Mutating a minibinder against a virulence factor domain-containing protein

The target is a virulence factor domain-containing protein, or possibly one domain of it.

Target sequence: MINIKIMYWKEIPVQILVEDSCIKRSVELDQRFQQAVDSIAMFDGSMGTDAYLDGWQWIESKSNMTLEIAIDKLTKYYNEGVPDNFVSNIRDQIKNGSRNESPGSIEKWINHDKPI

Starting binder sequence: PNLRFKAKPYFEGDRLKIRFKVTDPDNPAIRVVVDAEYLPSGTWDVAILYRKEGRIKLAPYRLPGPADAAEGDPDEAAARLEPELREILEELL

The two are predicted to dock like this:
Amino acid sequence: MINIKIMYWKEIPVQILVEDSCIKRSVELDQRFQQAVDSIAMFDGSMGTDAYLDGWQWIESKSNMTLEIAIDKLTKYYNEGVPDNFVSNIRDQIKNGSRNESPGSIEKWINHDKPI
Amino acid sequence: PNLRFKAKPYFEGDRLKIRFKVTDPDNPAIRVVVDAEYLPSGTWDVAILYRKEGRIKLAPYRLPGPADAAEGDPDEAAARLEPELREILEELL
């Protein structure tokens, strides 16, 4: 049994932390996710305000996968599964008032089942 | 650095957690989040999210805590942890 923590800024995943009783390992998702945080924070007015800091959130779950398998499956899920245009999609949602800032909201754009 | 801490302690079940928001009024680029959890072992499990050289970085720490932190005033627990976080941040930033 391992603990899995995914770090989001609002709806944007950026980092995966996996731990068992002995070790912790963390992996950054592709740089396009950090770039998305900066881009969306500038666009929605969060940058330089308290809203930017309030946006960071860990989402925790448990799994029977090994640390190595969990990291591999989750990084592939996000890095390969999130559409290239997801930043534009978020901007469109902000403009039309339909944005869901909650972690998990962009995962409906991924055509594969979440491994956890 | 002129670091300003704002602590928000809370409980998740029986577990004491604290989120610190850390800023510097003289340097707007410093905007840090620290998440701390008081463990049954009497230690703090700490994660620091900060920006350095244009990248968001995660720095984990395990810090000693007082035996009674979960039973005492959460605001006092935060105040006792703050000086050690300040020392760490002054080195990281």

All structures and binding effects described here are predicted by computation, and none has been measured.

Does p.Ala47Ser, in the binder's fourth strand, compromise binding? No, binding is predicted to stay intact. Ala47 only grazes the target's Trp58, while the slightly larger serine rests against it. The closer contact brings no clear benefit, so the starting design remains the parent, the best design so far and the one on which the next variant is built.

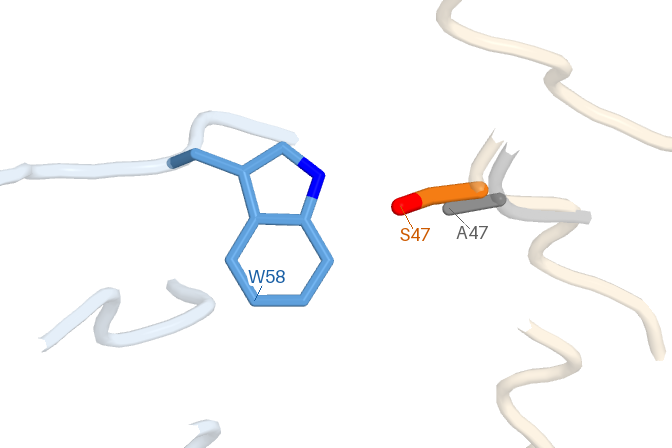
Binder mutation p.Ala47Ser beside the target's Trp58, with the old side chain in gray, the new one in orange and target residues in blue. The close-ups each come from a single predicted structure, whose polar contacts are dashed; the discussion ignores those that don't recur across predictions.

Is p.Arg55Asp, in the binder's fifth strand, affinity-enhancing, affinity-reducing or neutral? It is predicted to be neutral. Arg55 forms a salt bridge with the target's Glu28. Aspartate reverses the charge and gives up that bridge, but forms a hydrogen bond with the target's Gln31. Either the exchange is even or neither contact matters much. The parent is unchanged.

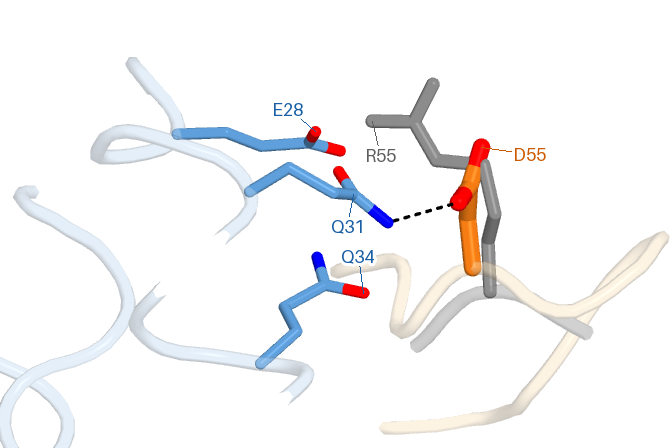
Binder mutation p.Arg55Asp with the target's Glu28, Gln31 and Gln34.

Which label suits p.Leu49Glu: beneficial, detrimental or neutral? Strongly detrimental, by prediction. Leu49, in the binder's fourth strand, lies against the target's Met7 and Trp56. With glutamate, the complex can no longer be modelled with confidence, so there are no new contacts to trust. A charged group is costly to bury, and this greasy patch probably suits it poorly. The parent keeps its leucine.

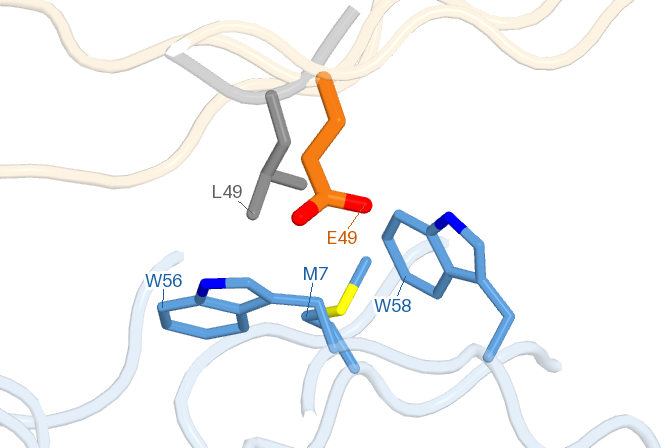
Binder mutation p.Leu49Glu with the target's Met7, Trp56 and Trp58.

What is the expected binding outcome of p.Leu49Tyr? Probably much diminished binding. Leucine's fit against the target's Met7 and Trp56 again gives way to an uncertain binding arrangement. Tyrosine is uncharged, but it is bulky, flat and tipped with a hydroxyl group. Together, the glutamate and tyrosine variants suggest that the site prefers a nonpolar side chain of about leucine's size and shape. Neither is carried forward.

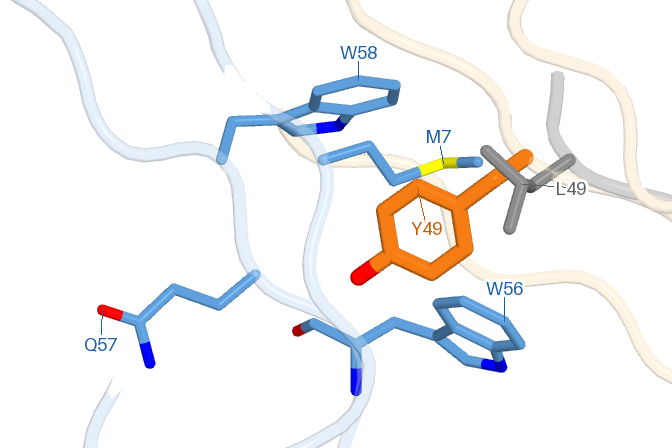
Binder mutation p.Leu49Tyr with the target's Met7, Trp56, Gln57 and Trp58.

With p.Arg51Glu, would the binder hold the target more firmly? No, less firmly, the prediction says. From the binder's fourth strand, Arg51 makes a salt bridge with the target's Asp38 and a hydrogen bond with its Tyr52, both in helices. Glutamate finds no lasting contact. Losing the arginine's interactions is the likely cost, and a negative charge has little to offer an aspartate. Arg51 stays.

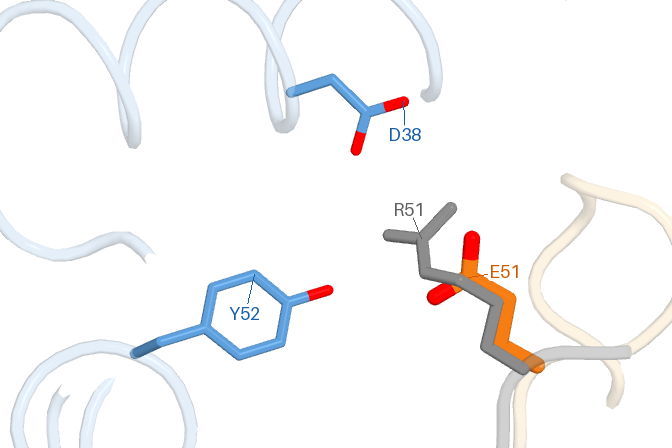
Binder mutation p.Arg51Glu with the target's Asp38 and Tyr52.

Does p.Arg55His weaken binding? No, predicted binding is much the same. The binder trades its salt bridge with the target's Glu28 for a hydrogen bond from histidine to the target's Gln34. Elsewhere, binder Lys17 loses its salt bridge with target Glu60. As with aspartate, position 55 seems able to switch among nearby polar partners at little cost. The parent stands.

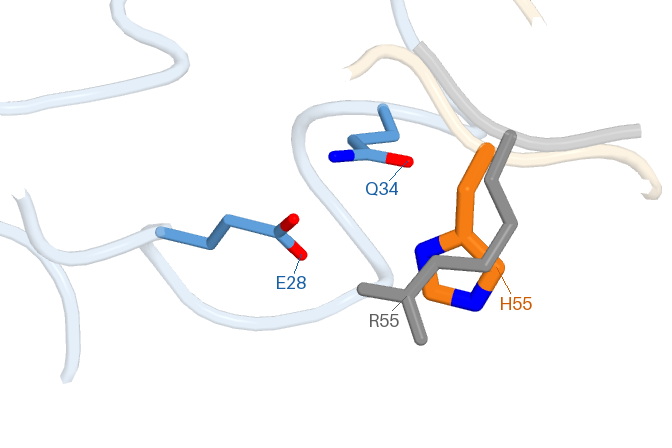
Binder mutation p.Arg55His with the target's Glu28 and Gln34.

Does p.Glu87Arg, in the binder's helix, raise affinity, lower it or leave it alone? It is predicted to raise it. Neither glutamate nor arginine has a lasting contact with the target, and the only interface change is the loss of the bridge between binder Lys17 and target Glu60. The contacts therefore do not explain the gain. An effect on overall charge or on the binder's own fold is possible but unproven. This variant becomes the parent.

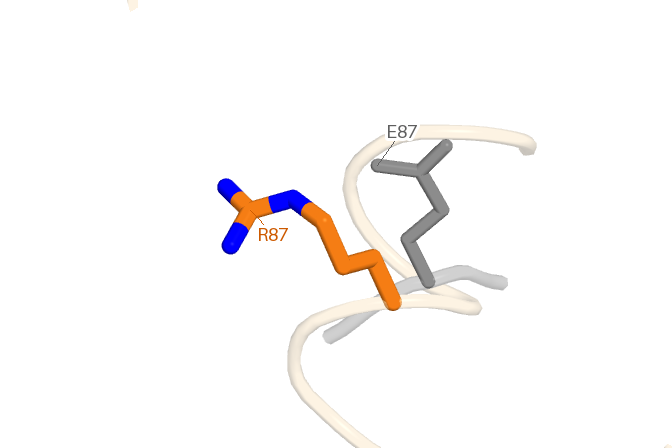
Binder mutation p.Glu87Arg, with no target residue near enough to be drawn.

Is p.Leu58Met beneficial, detrimental or neutral? Neutral, as modelled. Leu58, in the binder's fifth strand, sits against the target's Gln15 and Trp58. Methionine keeps the tryptophan contact and lets go of the glutamine, while binder Lys17 regains its bridge to target Glu60. A flexible hydrophobic side chain appears to cover the tryptophan about as well as a branched one. The parent retains leucine.

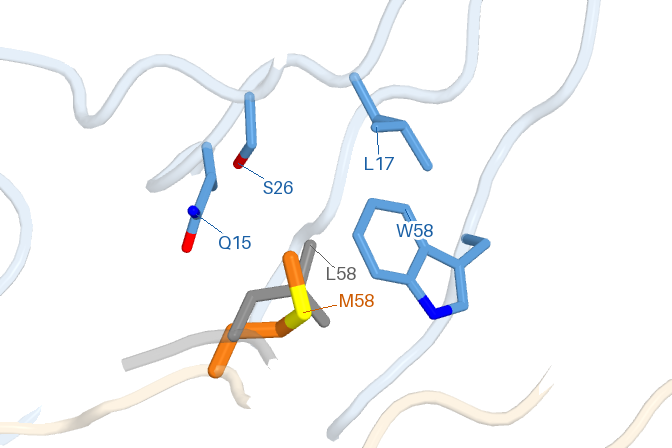
Binder mutation p.Leu58Met with the target's Gln15, Leu17, Ser26 and Trp58.

What should we expect of p.Arg55Lys? Probably unchanged binding. Lysine, like arginine, is long and positively charged, and it preserves the salt bridge with the target's Glu28. Since variants without that bridge fare similarly, this conservative swap adds to the impression of a tolerant position. It is not carried forward.

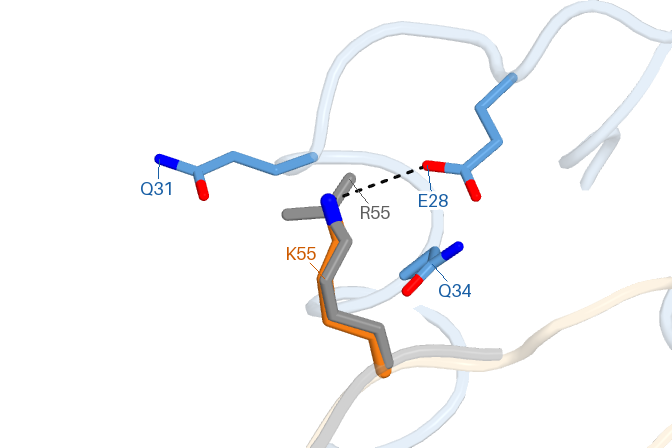
Binder mutation p.Arg55Lys with the target's Glu28, Gln31 and Gln34.

Would p.Asp45His give the binder a firmer hold? No, the hold is predicted to weaken. Asp45, in the binder's fourth strand, forms a salt bridge with the target's Lys24, although it also lies near the like-charged target Glu19. Histidine removes that like-charge pairing but merely leans on Lys24. Elsewhere, binder Asp35 settles against target Trp58, and binder Arg31 loses a hydrogen bond to the backbone of target Thr49. The bridge to Lys24 seems worth more than the relief from repulsion, and Asp45 stays.

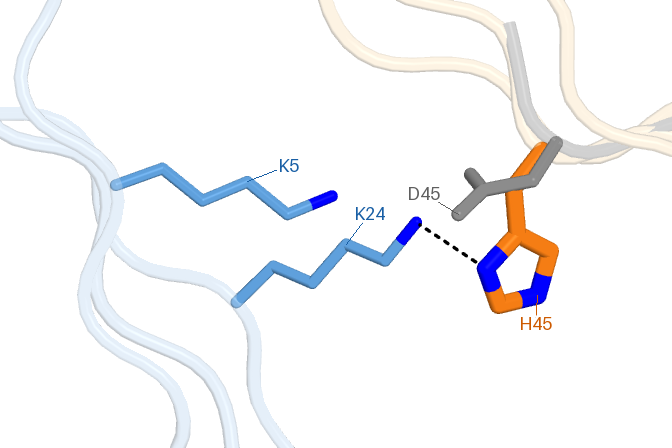
Binder mutation p.Asp45His with the target's Lys5 and Lys24.

Is binding compromised by p.Thr23Val, in the binder's second strand? No, it is expected to remain intact. Valine has nearly the shape of threonine, with a methyl group in place of the hydroxyl, and both only brush the target's Leu53. Binder Arg31 loses its own contact with that leucine. The added hydrophobicity probably sits too far from the target to help, and the parent is unchanged.

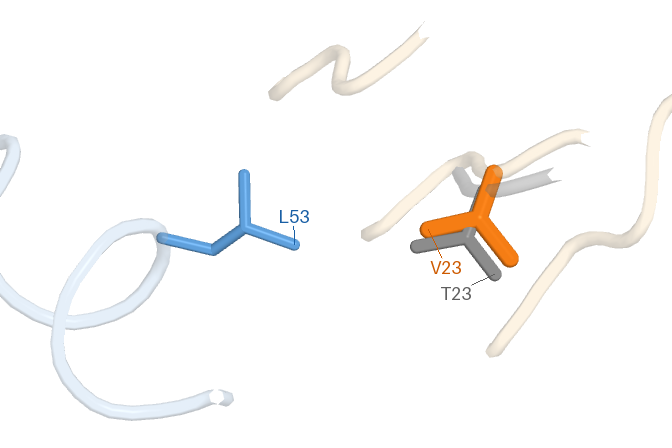
Binder mutation p.Thr23Val with the target's Leu53.

How does p.Arg55His affect affinity in the parent that now carries Arg87? The predicted effect is neutral. The salt bridge with the target's Glu28 goes, and this time histidine only skims that residue and the target's Gln31 and Gln34. Binder Lys17 bridges to target Glu60 and binder Asp35 rests on target Trp58, while binder Arg31 slips off target Gly48. Even without a firm contact at position 55, the design holds level. The parent keeps arginine.

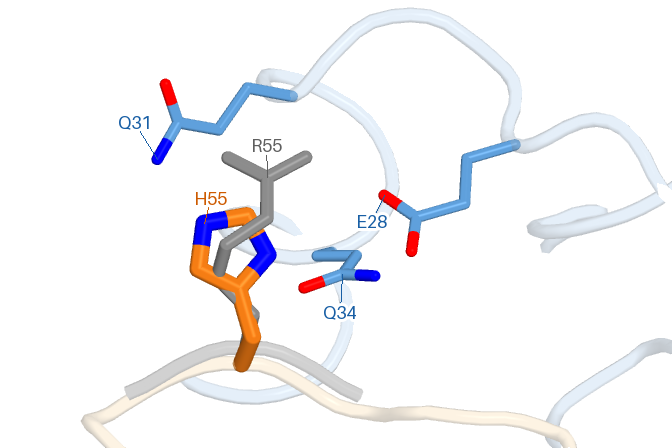
Binder mutation p.Arg55His with the target's Glu28, Gln31 and Gln34.

On this same parent, is p.Leu49Tyr beneficial, detrimental or neutral? It is predicted to be severely detrimental. Tyrosine keeps leucine's contacts with the target's Met7 and Trp56, and also reaches the target's Trp58, packing against it and forming a hydrogen bond. Binder Leu58 gains contact with target Met7, and binder Arg62 bridges to target Glu19, but binder Asp35 loses its hydrogen bond to Trp58. The added contacts do not account for so poor a result. The larger ring may disturb the fit around it, which shows why a busier interface need not be a better one. Leu49 stays.

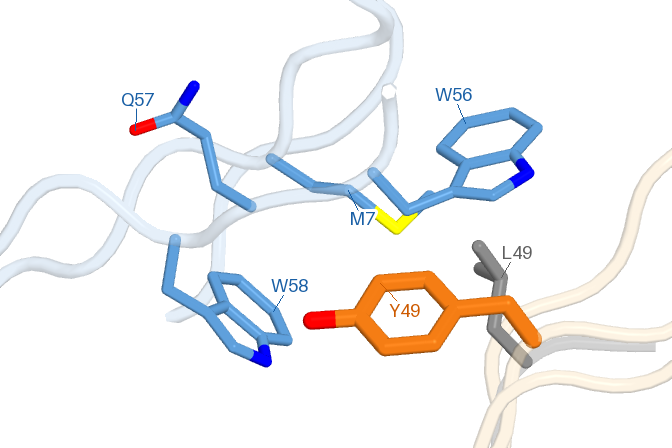
Binder mutation p.Leu49Tyr with the target's Met7, Trp56, Gln57 and Trp58.

What binding outcome is expected from p.Arg51Leu? Probably a large loss. Leucine cannot reproduce arginine's salt bridge with the target's Asp38 or its hydrogen bond with the target's Tyr52, and it makes no stable contact of its own. Binder Arg31 and Asp35 also lose their hydrogen bonds to target Thr49 and Trp58, respectively, though binder Lys57 gains a bridge to target Glu28. Since both an acidic and a nonpolar replacement do harm, arginine's reach and positive, hydrogen-bonding tip appear to be what matter. It remains in the parent.

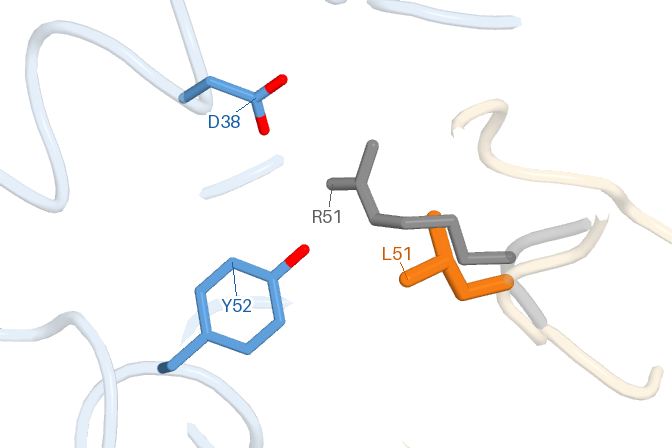
Binder mutation p.Arg51Leu with the target's Asp38 and Tyr52.

Would the binder grip more firmly with p.Leu58Val? No, about as firmly as before, by prediction. The shorter valine still meets the target's Gln15 and Trp58. Elsewhere, binder Lys17 bridges to target Glu60, binder Asp35 lies against target Trp58, and binder Pro60 contacts target Leu17, all without a clear gain. Leucine, methionine and valine all serve at position 58, suggesting some freedom of shape among hydrophobic side chains. The parent does not change.

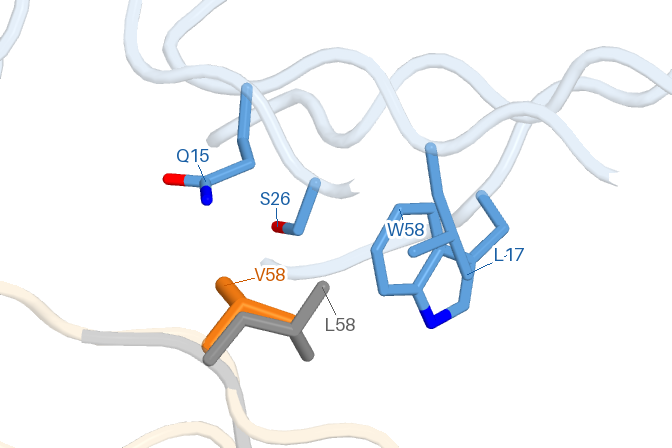
Binder mutation p.Leu58Val with the target's Gln15, Leu17, Ser26 and Trp58.

Does p.Lys57Gly, in the binder's fifth strand, compromise binding? Yes, predicted binding suffers. Lys57 has only glancing contact with the target's Gln15 and Glu28, and glycine has no steady contact at all, while binder Ile56 gains one with target Val37. So small a loss of contact hardly explains the outcome. Glycine is flexible and generally a poor strand former, so it may loosen the segment that presents binder Ile56 and Leu58 to the target. Lys57 is retained.

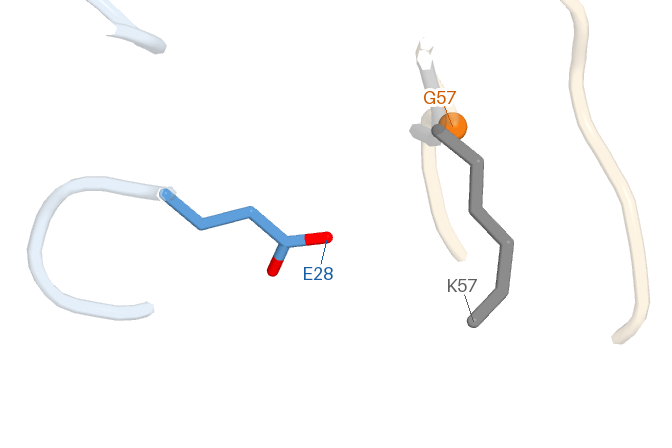
Binder mutation p.Lys57Gly with the target's Glu28.

Is p.Pro60Leu, farther along that strand, affinity-enhancing, affinity-reducing or neutral? It is predicted to be strongly affinity-enhancing. In the parent, Pro60 just grazes the target's Lys24. Leucine packs against both Lys24 and the target's Leu17, plausibly covering nonpolar surface on the leucine and the lysine's hydrocarbon stem. It also restores a backbone NH group, which proline lacks, and may suit the strand better. Binder Lys17 bridges to target Glu60 and binder Asp35 packs on target Trp58, but those contacts also appear in neutral variants, so the leucine's own fit is the likelier cause. This variant becomes the parent.

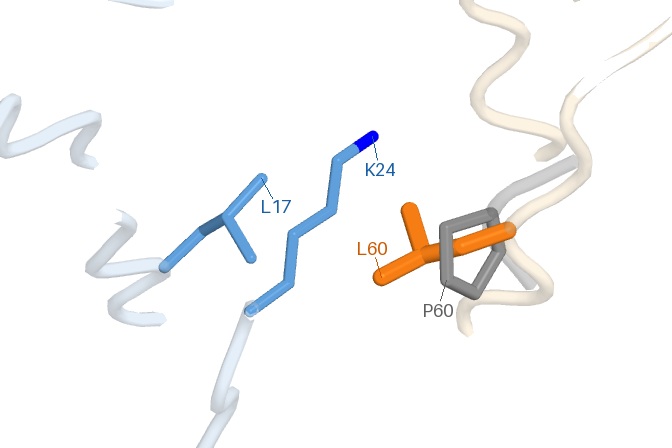
Binder mutation p.Pro60Leu with the target's Leu17 and Lys24.

With Leu60 in place, is p.Ala47Ser beneficial, detrimental or neutral? The prediction is neutral. In this parent Ala47 already rests against the target's Trp58, and serine replaces that contact with a hydrogen bond. A hydroxyl group must shed water to form such a bond, which may cancel the benefit. Either small residue seems acceptable, and the parent keeps alanine.

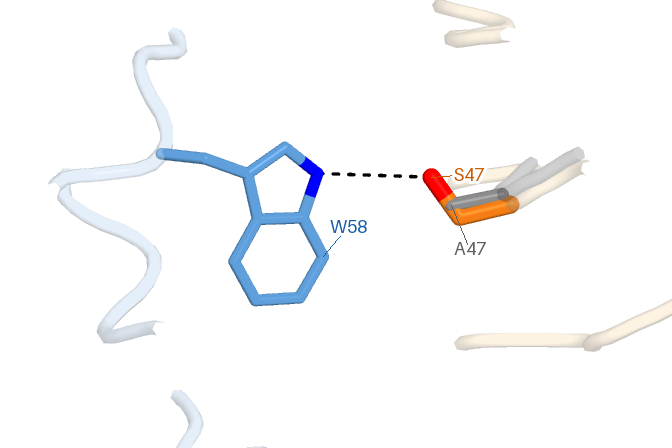
Binder mutation p.Ala47Ser with the target's Trp58.

What is the expected outcome of p.Arg31Gln, in a binder loop? Probably improved binding. In the current parent, Arg31 lies against the target's Tyr52. Glutamine keeps that contact and adds one with the target's Leu53, while binder Ala47 loses its packing on target Trp58. A shorter, uncharged side chain may settle more easily against these largely nonpolar helix residues. The mutation is carried forward.

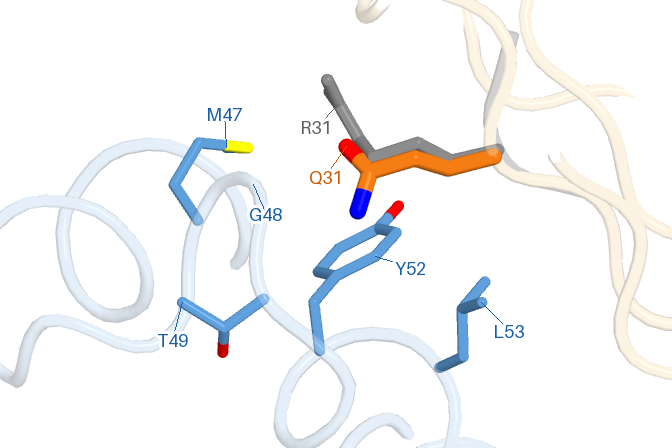
Binder mutation p.Arg31Gln with the target's Met47, Gly48, Thr49, Tyr52 and Leu53.

The best design overall combines p.Arg31Gln, p.Pro60Leu and p.Glu87Arg. It is predicted to bind far better than the starting design, and its interface is modelled with confidence.

Final binder sequence: PNLRFKAKPYFEGDRLKIRFKVTDPDNPAIQVVVDAEYLPSGTWDVAILYRKEGRIKLALYRLPGPADAAEGDPDEAAARLEPELRRILEELL

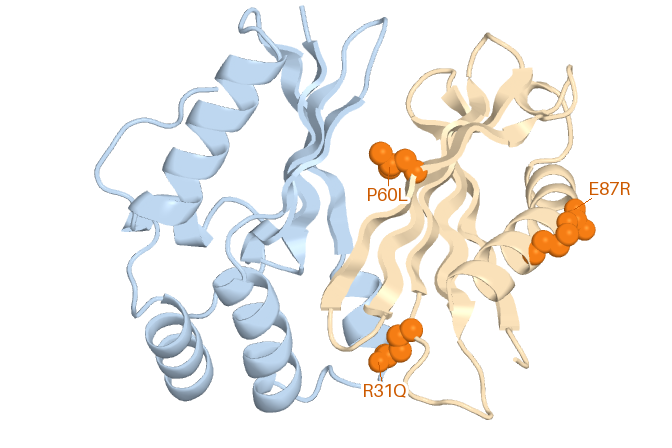
The final complex, with the target in pale blue, the binder in pale orange and the side chains that differ from the start as orange spheres.

The predictions favor a binder that covers the nonpolar surface of the target's strands with well-fitted aliphatic side chains. That means leucine at binder position 49, against target Met7 and Trp56, and leucine at position 60, against target Leu17 and Lys24. Position 58 accepts leucine, methionine or valine over target Trp58, and position 47 accepts alanine or serine beside it. Around this surface, the predictions favor binder Arg51 for target Asp38 and Tyr52, binder Asp45 for target Lys24, and glutamine at binder position 31 for target Tyr52 and Leu53. Arginine at position 87 is also favored, for reasons the contacts leave open.

Other binder residues support the final model, though no variant tests them. Ile56 forms a backbone hydrogen bond with target Gln34 and packs against Gln34, Val37 and Trp56. Lys21 pairs with target Asp50 and Asp54, Val33 covers target Leu53 and Trp56, Arg19 bonds to the backbone of target Trp56, and Asp35 bonds to target Trp58.

Binder position 55 tolerates all the polar and charged residues tried, position 23 takes threonine or valine, and the bridge from binder Lys17 to target Glu60 comes and goes without tracking the outcome. What the predictions disfavor in the binder is glutamate or tyrosine at position 49, glutamate or leucine at 51, histidine at 45, and glycine at 57 or proline at 60 in the fifth strand.